# Fitting a minibinder to a mixed polar and hydrophobic site on a tautomerase

The site on this tautomerase from Pseudomonadota posed two chemical problems at once. Its loops presented arginines, an aspartate and backbone groups, which are costly to bury without polar partners. The neighboring helices presented valine and methionine among charged and polar residues, so a binder also had to cover a hydrophobic patch with a hydrophilic rim.

Target sequence: MPLALIETCRKRTDDEIEQLLQAVYEAQLNAFNVPASDRQLRYVEHNPKWFFTPPDSSENFILITIQLFSGRTDVAKQMLYQEIIKRLGALGIHEIDIFIGLIESPRENWCIRNGRPAP

Starting minibinder, 87 residues: GPIDFIAKGNKIYALVPEIDDEGKEYLLLLVYDKKTGTLYNEINGKSRFSMKVSKEEFARMMRRLFEQFKVPDIEEAAERLARVLES

Here is the predicted structure of the unmutated complex.
Amino acid sequence: MPLALIETCRKRTDDEIEQLLQAVYEAQLNAFNVPASDRQLRYVEHNPKWFFTPPDSSENFILITIQLFSGRTDVAKQMLYQEIIKRLGALGIHEIDIFIGLIESPRENWCIRNGRPAP
Amino acid sequence: GPIDFIAKGNKIYALVPEIDDEGKEYLLLLVYDKKTGTLYNEINGKSRFSMKVSKEEFARMMRRLFEQFKVPDIEEAAERLARVLES
């Protein structure tokens, strides 16, 4: 499970989008010890007119929202943030343009194990 | 409690219980090298990443772990860690 949503406010090429998705995916693998098959990510481009961003950010601003099961340690979460920032930095995205939010919920709220709640 | 640390030389070791997304428990070995300011981890004997972390940042991270795992005397554990980091 981690389930990531990447939201942006400018047009990017298909290649750039794939690189962003891949970077966040790999960050999750390395931080959370998840299997390679845990590859649930989405990308949404917003009209910049309807996407207000922090004052010091640029048009490269990216909001990353990751839903996950409750119970990960703060250390694991810090690892995830640093992995994402490092990998997006390698793609030329400055940390001022990266907001990461985690949404935790109980495992039983997720019906994702062949029609059953998560264990 | 389920979280504590051991100091040996310039390194501080903590075994952190984690639960994967299938509900299966595993151990995260957290290693801080206070000489280099390097924090790294091992899962199932393999290092996953490393990062630069100041002594102060590491102390804050460990304090959050003591709180999350409800260590019986968090202030005593934090003070003991501070002495080890300064030694």

All structures and binding effects described here were computed, not measured.

In the starting model, the loop between binder strands 2 and 3 met target Met1, Arg72 and Arg113. The binder's sheet lay across target Asn33, Val75 and Met79, and its helix covered target Thr73 and Asp74. A script chose the changes, and each design was built on and compared with the template, meaning the best design so far. Changes were carried forward only where stated.

## The hairpin loop and its flanking strands

Our model suggested that E22Q with Y26L hindered recognition of the target. In the template, binder Glu22 formed a salt bridge with target Arg113, while binder Tyr26 rested on target Asn33 and hydrogen-bonded to Arg72. The new design could not be placed reliably, and neither change could be blamed alone.

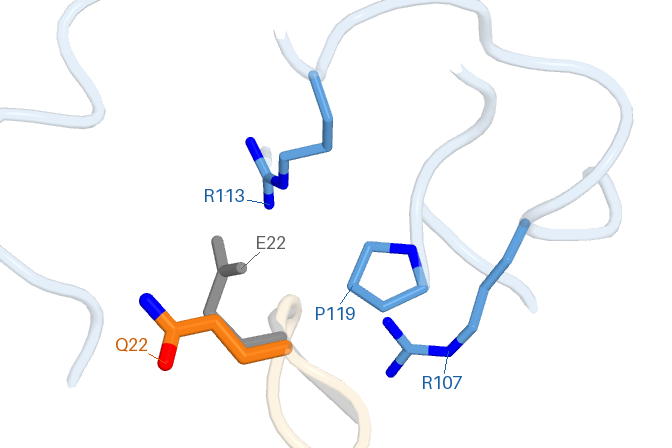
E22Q near target Arg107, Arg113 and Pro119, with the old side chain in gray, the new one in orange and target residues in blue. Only one of the repeated predictions is pictured each time, with dashes for its possible hydrogen bonds; some don't hold up in repeat predictions, and the text doesn't count them.

D21A with Y26I, within the binding region, was predicted to disfavor binding. Binder Asp21 had sat against target Met1 and Phe69 and paired with Arg72. No trustworthy pose emerged, but neither alanine nor isoleucine could have supplied the polar side-chain contacts that had held this arginine.

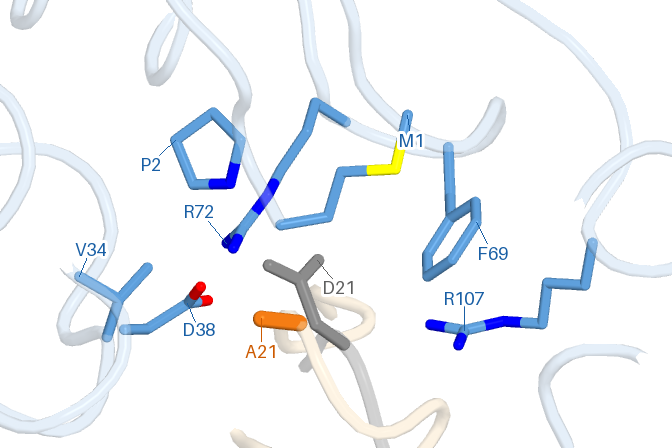
D21A among target Met1, Asp38, Phe69 and Arg72.

Note: I19L with E22Y was expected to strengthen the complex. On strand 2, binder Leu19 settled against target Arg107, which isoleucine had only grazed. In the loop, binder Tyr22 gave up the salt bridge to lie against target Pro35, Asp38 and Arg113, hydrogen-bonding to Asp38. A neutral ring with a hydroxyl may have suited this mixed-charge patch better than an acid. Binder Tyr26 also gained a hydrogen bond to the backbone of target Phe32. Both changes entered the template.

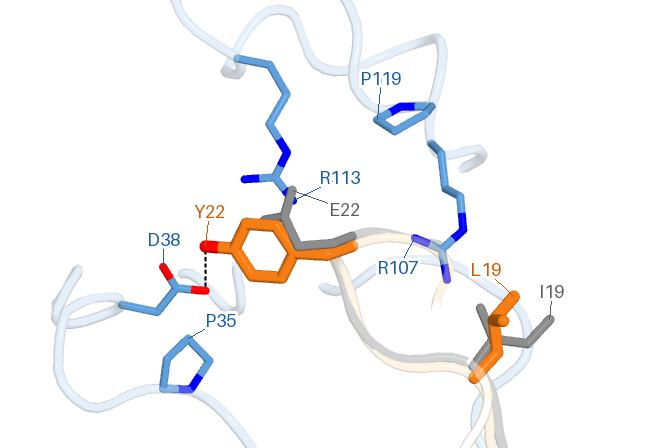
E22Y and I19L with target Pro35, Asp38, Arg107 and Arg113.

Our model suggested that Y26F hindered recognition. Removing only the hydroxyl from this strand 3 residue cost the hydrogen bonds to target Arg72 and the Phe32 backbone, and the ring no longer stayed on target Asn33. The hydroxyl probably anchored the whole side chain.

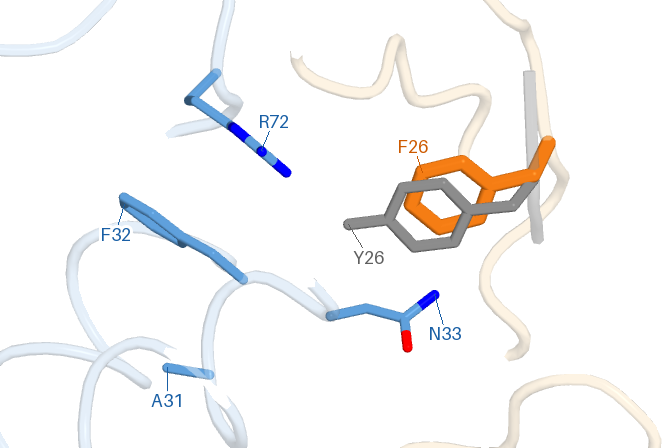
Y26F beside target Phe32, Asn33 and Arg72.

D20Q with I43P, both in the binder's sheet, disfavored binding in the prediction. Binder Asp20 had made a backbone hydrogen bond with target Arg107, and binder Ile43 had leaned on target Asn33. The new complex was too uncertain to interpret. Proline lacks an amide hydrogen and may have disturbed strand 4, although its effect was not isolated.

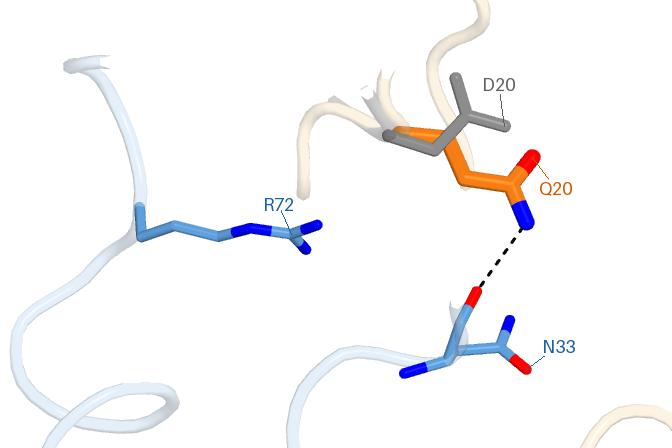
D20Q with target Asn33 and Arg72.

## The sheet face and the adjoining loop

Note: F49H was expected to leave the complex about as stable as before. On strand 5, binder Phe49 had lain against target Gln82, Glu83 and Lys86. Histidine touched target Met79, Gln82 and Glu83 and hydrogen-bonded to Glu83, but binder Leu39 and Met51 lost contact with that methionine, and binder Arg48 lost its bond to target Asn33. Gains and losses may have cancelled, and the template kept phenylalanine.

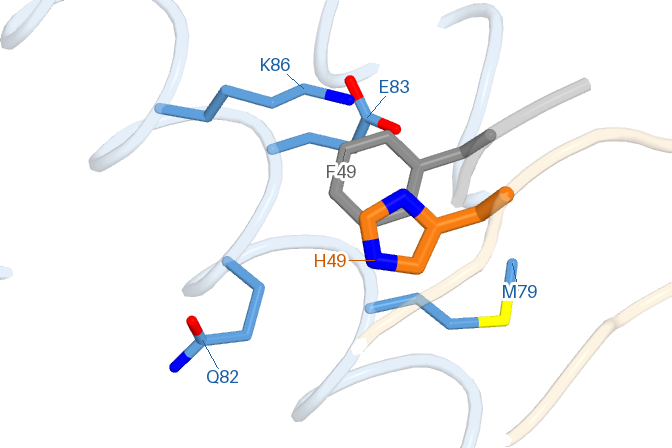
F49H against target Met79, Gln82, Glu83 and Lys86.

Our model suggested that D21M greatly hindered recognition. Binder Asp21 had lain near the like-charged target Asp38, but had also formed the salt bridge with target Arg72. Methionine yielded no dependable pose, suggesting that the carboxylate was worth more than any relief from repulsion.

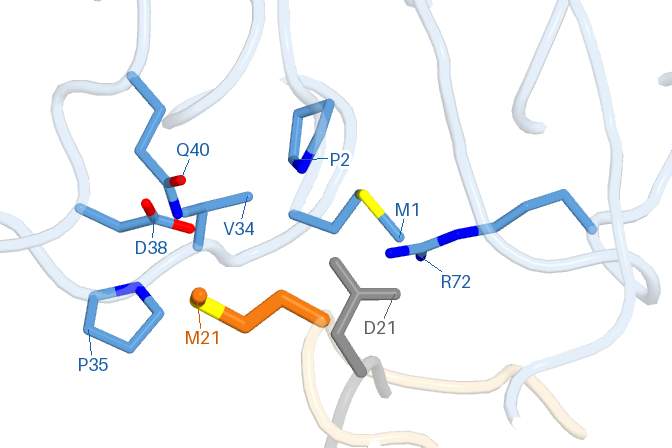
D21M among target Met1, Pro35, Asp38 and Arg72.

E18A with L39V, within the binding region, was predicted to strongly disfavor binding. Binder Glu18 on strand 2 had hydrogen-bonded to target Thr73, and binder Leu39 on strand 4 had covered target Met79. The shorter side chains plausibly fell short of these partners, but the model gave no reliable arrangement to confirm it.

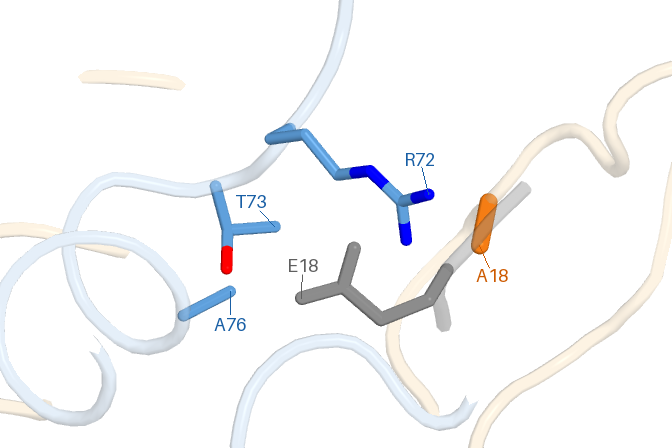
E18A near target Arg72, Thr73 and Ala76.

Note: F49A was expected to strengthen the complex. Where the ring had met target Gln82, Glu83 and Lys86, alanine met Asn30, Met79 and Glu83. Binder Asn41 gained a hydrogen bond to the target Asn30 backbone, although binder Tyr26 lost its bond to target Phe32. Since exchanging one ring for another had been neutral, removing bulk may have let the sheet sit closer. Ala49 joined the template.

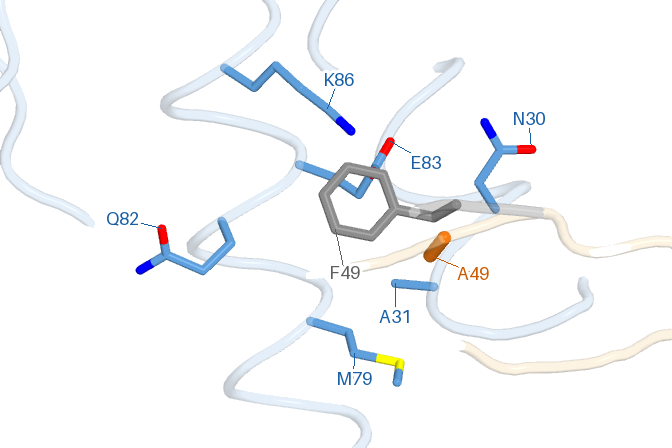
F49A with target Asn30, Met79, Gln82, Glu83 and Lys86.

## Helix contacts and the loop pocket

Our model suggested that M61I with Q68K enhanced recognition. In the binder's helix, position 61 shifted from target Gln78 to Val75, a natural hydrophobic partner for isoleucine. Binder Lys68 rested on target Thr73, where glutamine had only skimmed the stretch from Gly71 to Asp74. Either contact could have helped, and both changes were carried forward.

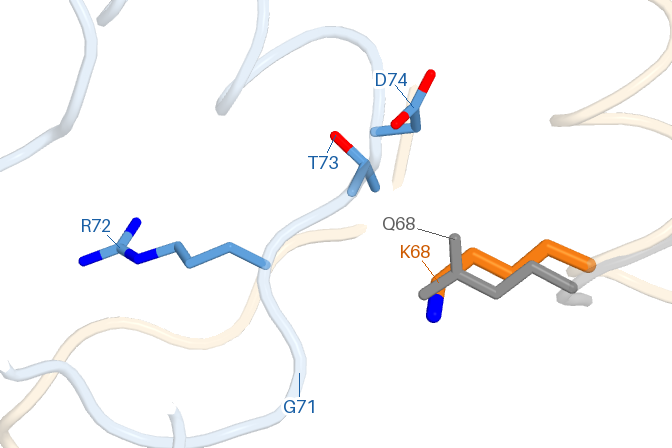
Q68K alongside target Gly71, Arg72, Thr73 and Asp74.

D21L within the binding loop was predicted to strongly disfavor binding. Leucine touched target Met1, Pro35 and Asp38 but could not replace the salt bridge to Arg72. Next door, binder Tyr22 lost its contact with target Pro35 and its hydrogen bond to Asp38. A branched side chain without the charge appeared to unsettle the loop.

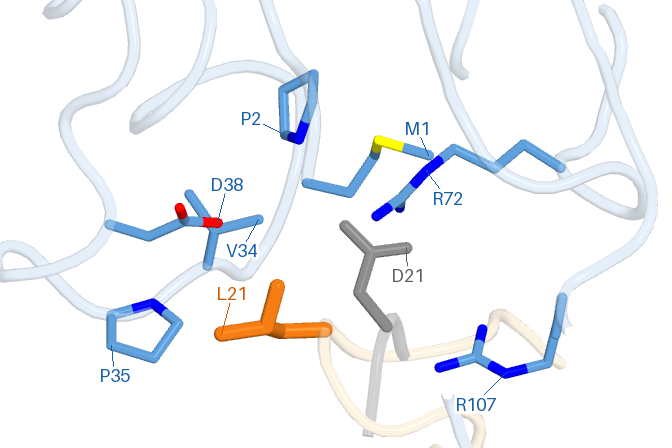
D21L among target Met1, Pro35, Asp38 and Arg72.

Note: V16Q with Y22E was expected to weaken the complex. Binder Gln16 gained a hydrogen bond to target Thr73, which valine had hardly reached. Binder Glu22 recovered the salt bridge to target Arg113 but surrendered the ring's contacts with Pro35 and Asp38, and binder Asp21 lost its pairing with target Arg72. The loop losses probably outweighed the gain on strand 2.

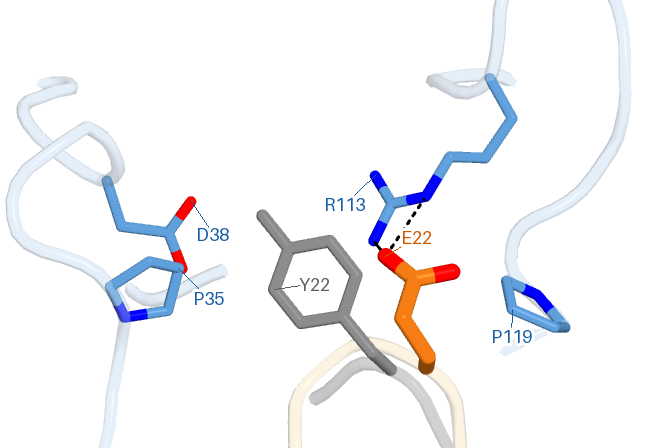
Y22E with target Pro35, Asp38, Arg113 and Pro119.

Our model suggested that D21W with N41W hindered recognition. On strand 4, binder Trp41 kept asparagine's contact with target Met79 and spread over Ala31, Val75 and Ala76. Binder Trp21 reached target Ile112 but lacked the salt bridge to Arg72, and binder Tyr22 lost its bond to target Asp38. The added hydrophobic contact apparently did not repay those polar losses.

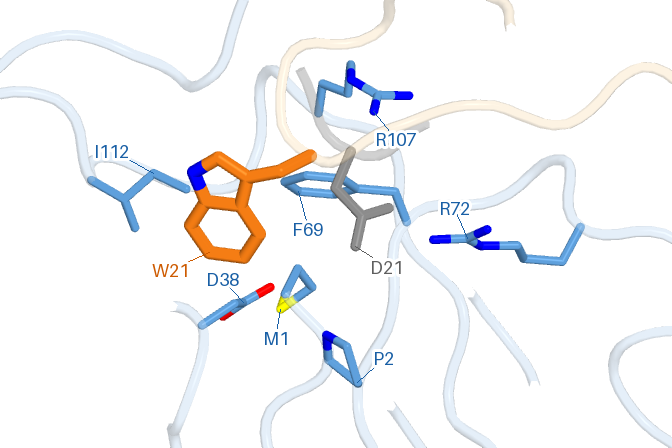
D21W among target Met1, Asp38, Arg72 and Ile112.

L65F within the binder's helix was predicted to disfavor binding. Phenylalanine touched target Thr73 and Val75 just as leucine had, so the local contacts did not explain the result. Farther away, binder Asp21 left target Met1, and binder Tyr22 loosened from target Pro35 and Asp38. The larger ring may have shifted the whole binder.

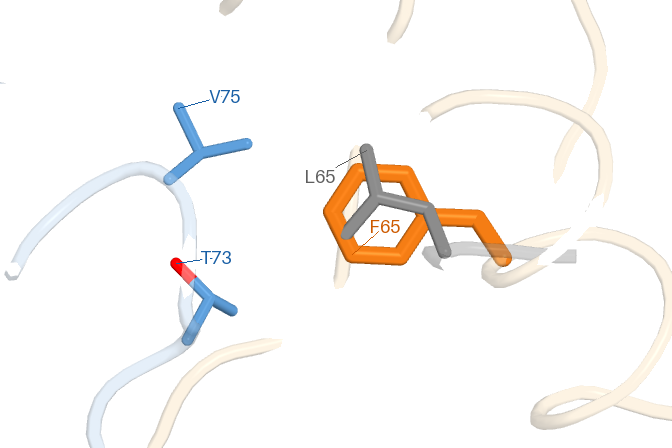
L65F against target Thr73 and Val75.

## Around the target's Gly71 to Met79 segment

Note: L30V was expected to leave the complex essentially unchanged. On strand 3, binder Leu30 had pressed against target Val75, whereas valine only brushed it. New contacts from binder Val16 to target Thr73 and binder Ile61 to target Gln78 may have compensated. The template kept leucine.

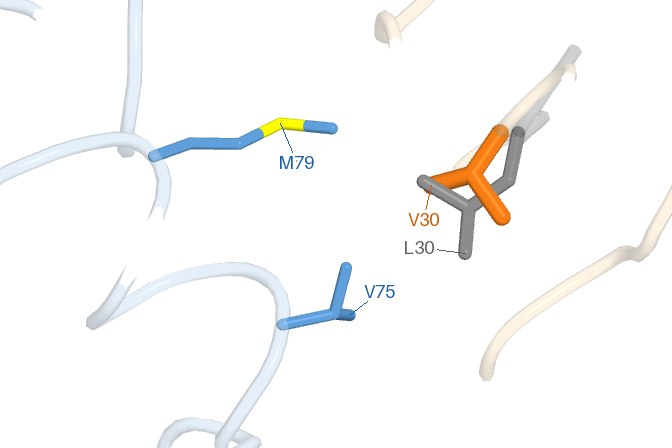
L30V near target Val75 and Met79.

Our model suggested that N41M with K68R enhanced recognition. Binder Met41 traded a hydrogen bond to the target Asn30 backbone for contact with Ala31, while staying on Met79. Binder Arg68 remained on target Thr73 and added hydrogen bonds to the Gly71 and Arg72 backbone, a task well suited to a guanidinium group. Binder Glu18 also gained a bond to the target Thr73 backbone. Both changes entered the template, their separate contributions unknown.

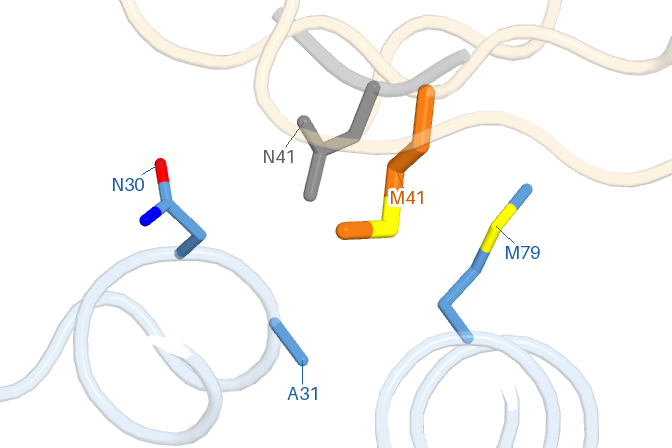
N41M with target Asn30, Ala31 and Met79.

L65P within the binding helix strongly disfavored binding in the prediction. Leucine had rested on target Thr73, but proline held no lasting contact. Binder Arg68 and Phe69 also came away from that threonine, consistent with proline distorting the helix that carried them.

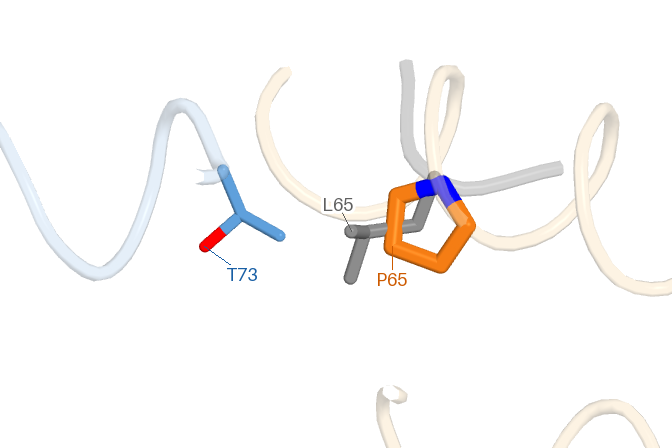
L65P beside target Thr73.

Note: L28R with R64K was expected to weaken the complex. Binder Lys64 preserved the helix's salt bridge to target Asp74. On strand 3, binder Arg28 reached target Ala76 and the Ala31 backbone, where leucine had made only glancing contacts. However, binder Glu18 and Tyr26 lost their bonds to the backbone of target Thr73 and Phe32, respectively. The long, charged side chain may have displaced its neighbors, though it was not tested alone.

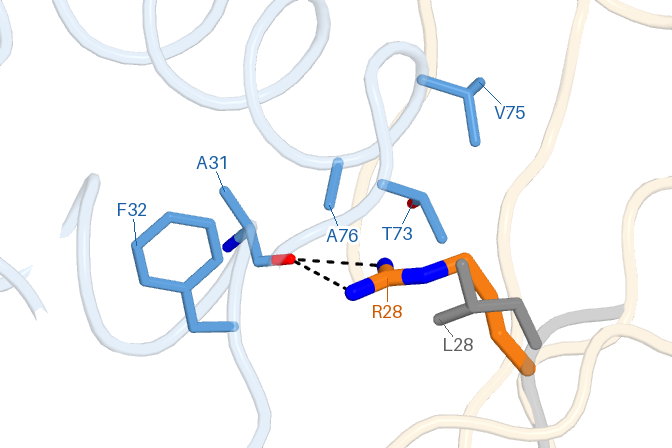
L28R among target Ala31, Phe32, Thr73 and Ala76.

Our model suggested that D21S with I43H hindered recognition. Binder Ser21 hydrogen-bonded to target Asp38 and the Met1 backbone, and binder His43 added a bond to target Asn33, which isoleucine had merely touched. Yet the salt bridge to target Arg72 was gone, and binder Glu18 slipped from that arginine and the target Thr73 backbone. Neutral hydrogen bonds seemed a poor substitute for the charge pair.

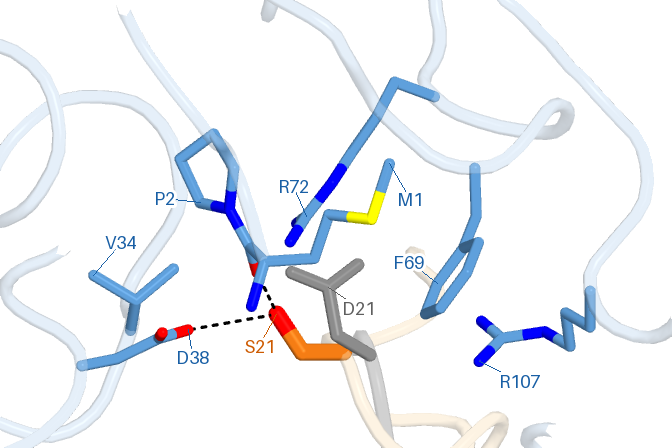
D21S among target Met1, Asp38, Arg72 and Arg107.

## The assembled interface

The best design overall was the template produced by N41M with K68R. It carried I19L, E22Y, N41M, F49A, M61I and Q68R relative to the start, and its predicted binding was far better, with a confidently modelled interface.

Final sequence: GPIDFIAKGNKIYALVPELDDYGKEYLLLLVYDKKTGTLYMEINGKSRASMKVSKEEFARIMRRLFERFKVPDIEEAAERLARVLES

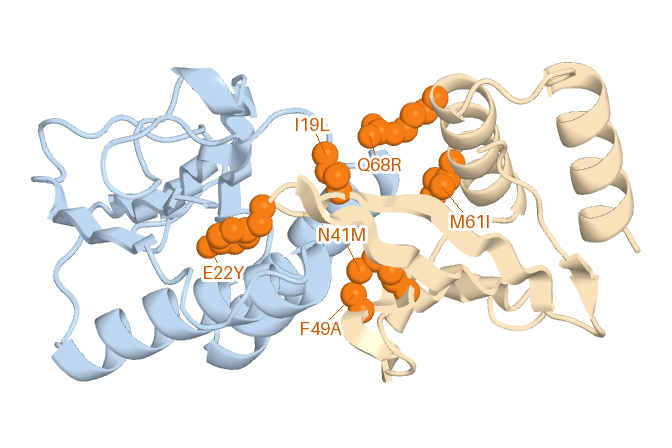
The final complex, with the target in pale blue, the binder in pale orange and side chains that differ from the start as orange spheres.

In the binder's hairpin, the predictions favored specific polar chemistry: Asp21 to pair with target Arg72, and Tyr26 with its hydroxyl reaching that arginine and the target Phe32 backbone. Paired changes also supported binder Tyr22 against target Pro35, Asp38 and Arg113, and binder Glu18 against target Thr73.

On the sheet, they favored a small residue at binder position 49, with hydrophobic Leu39 and Met41 over target Met79. In the helix, they favored aliphatic binder Ile61 and Leu65 against target Val75 and Thr73, and binder Arg68 along the target's loop backbone, while a positive side chain at position 64 paired with target Asp74. Of these sheet and helix positions, only 49 and 65 were tested alone.

The predictions argued against replacing binder Asp21, removing the Tyr26 hydroxyl, putting a ring or proline at position 65, and adding new contacts at the expense of the polar network around target Arg72 and Thr73.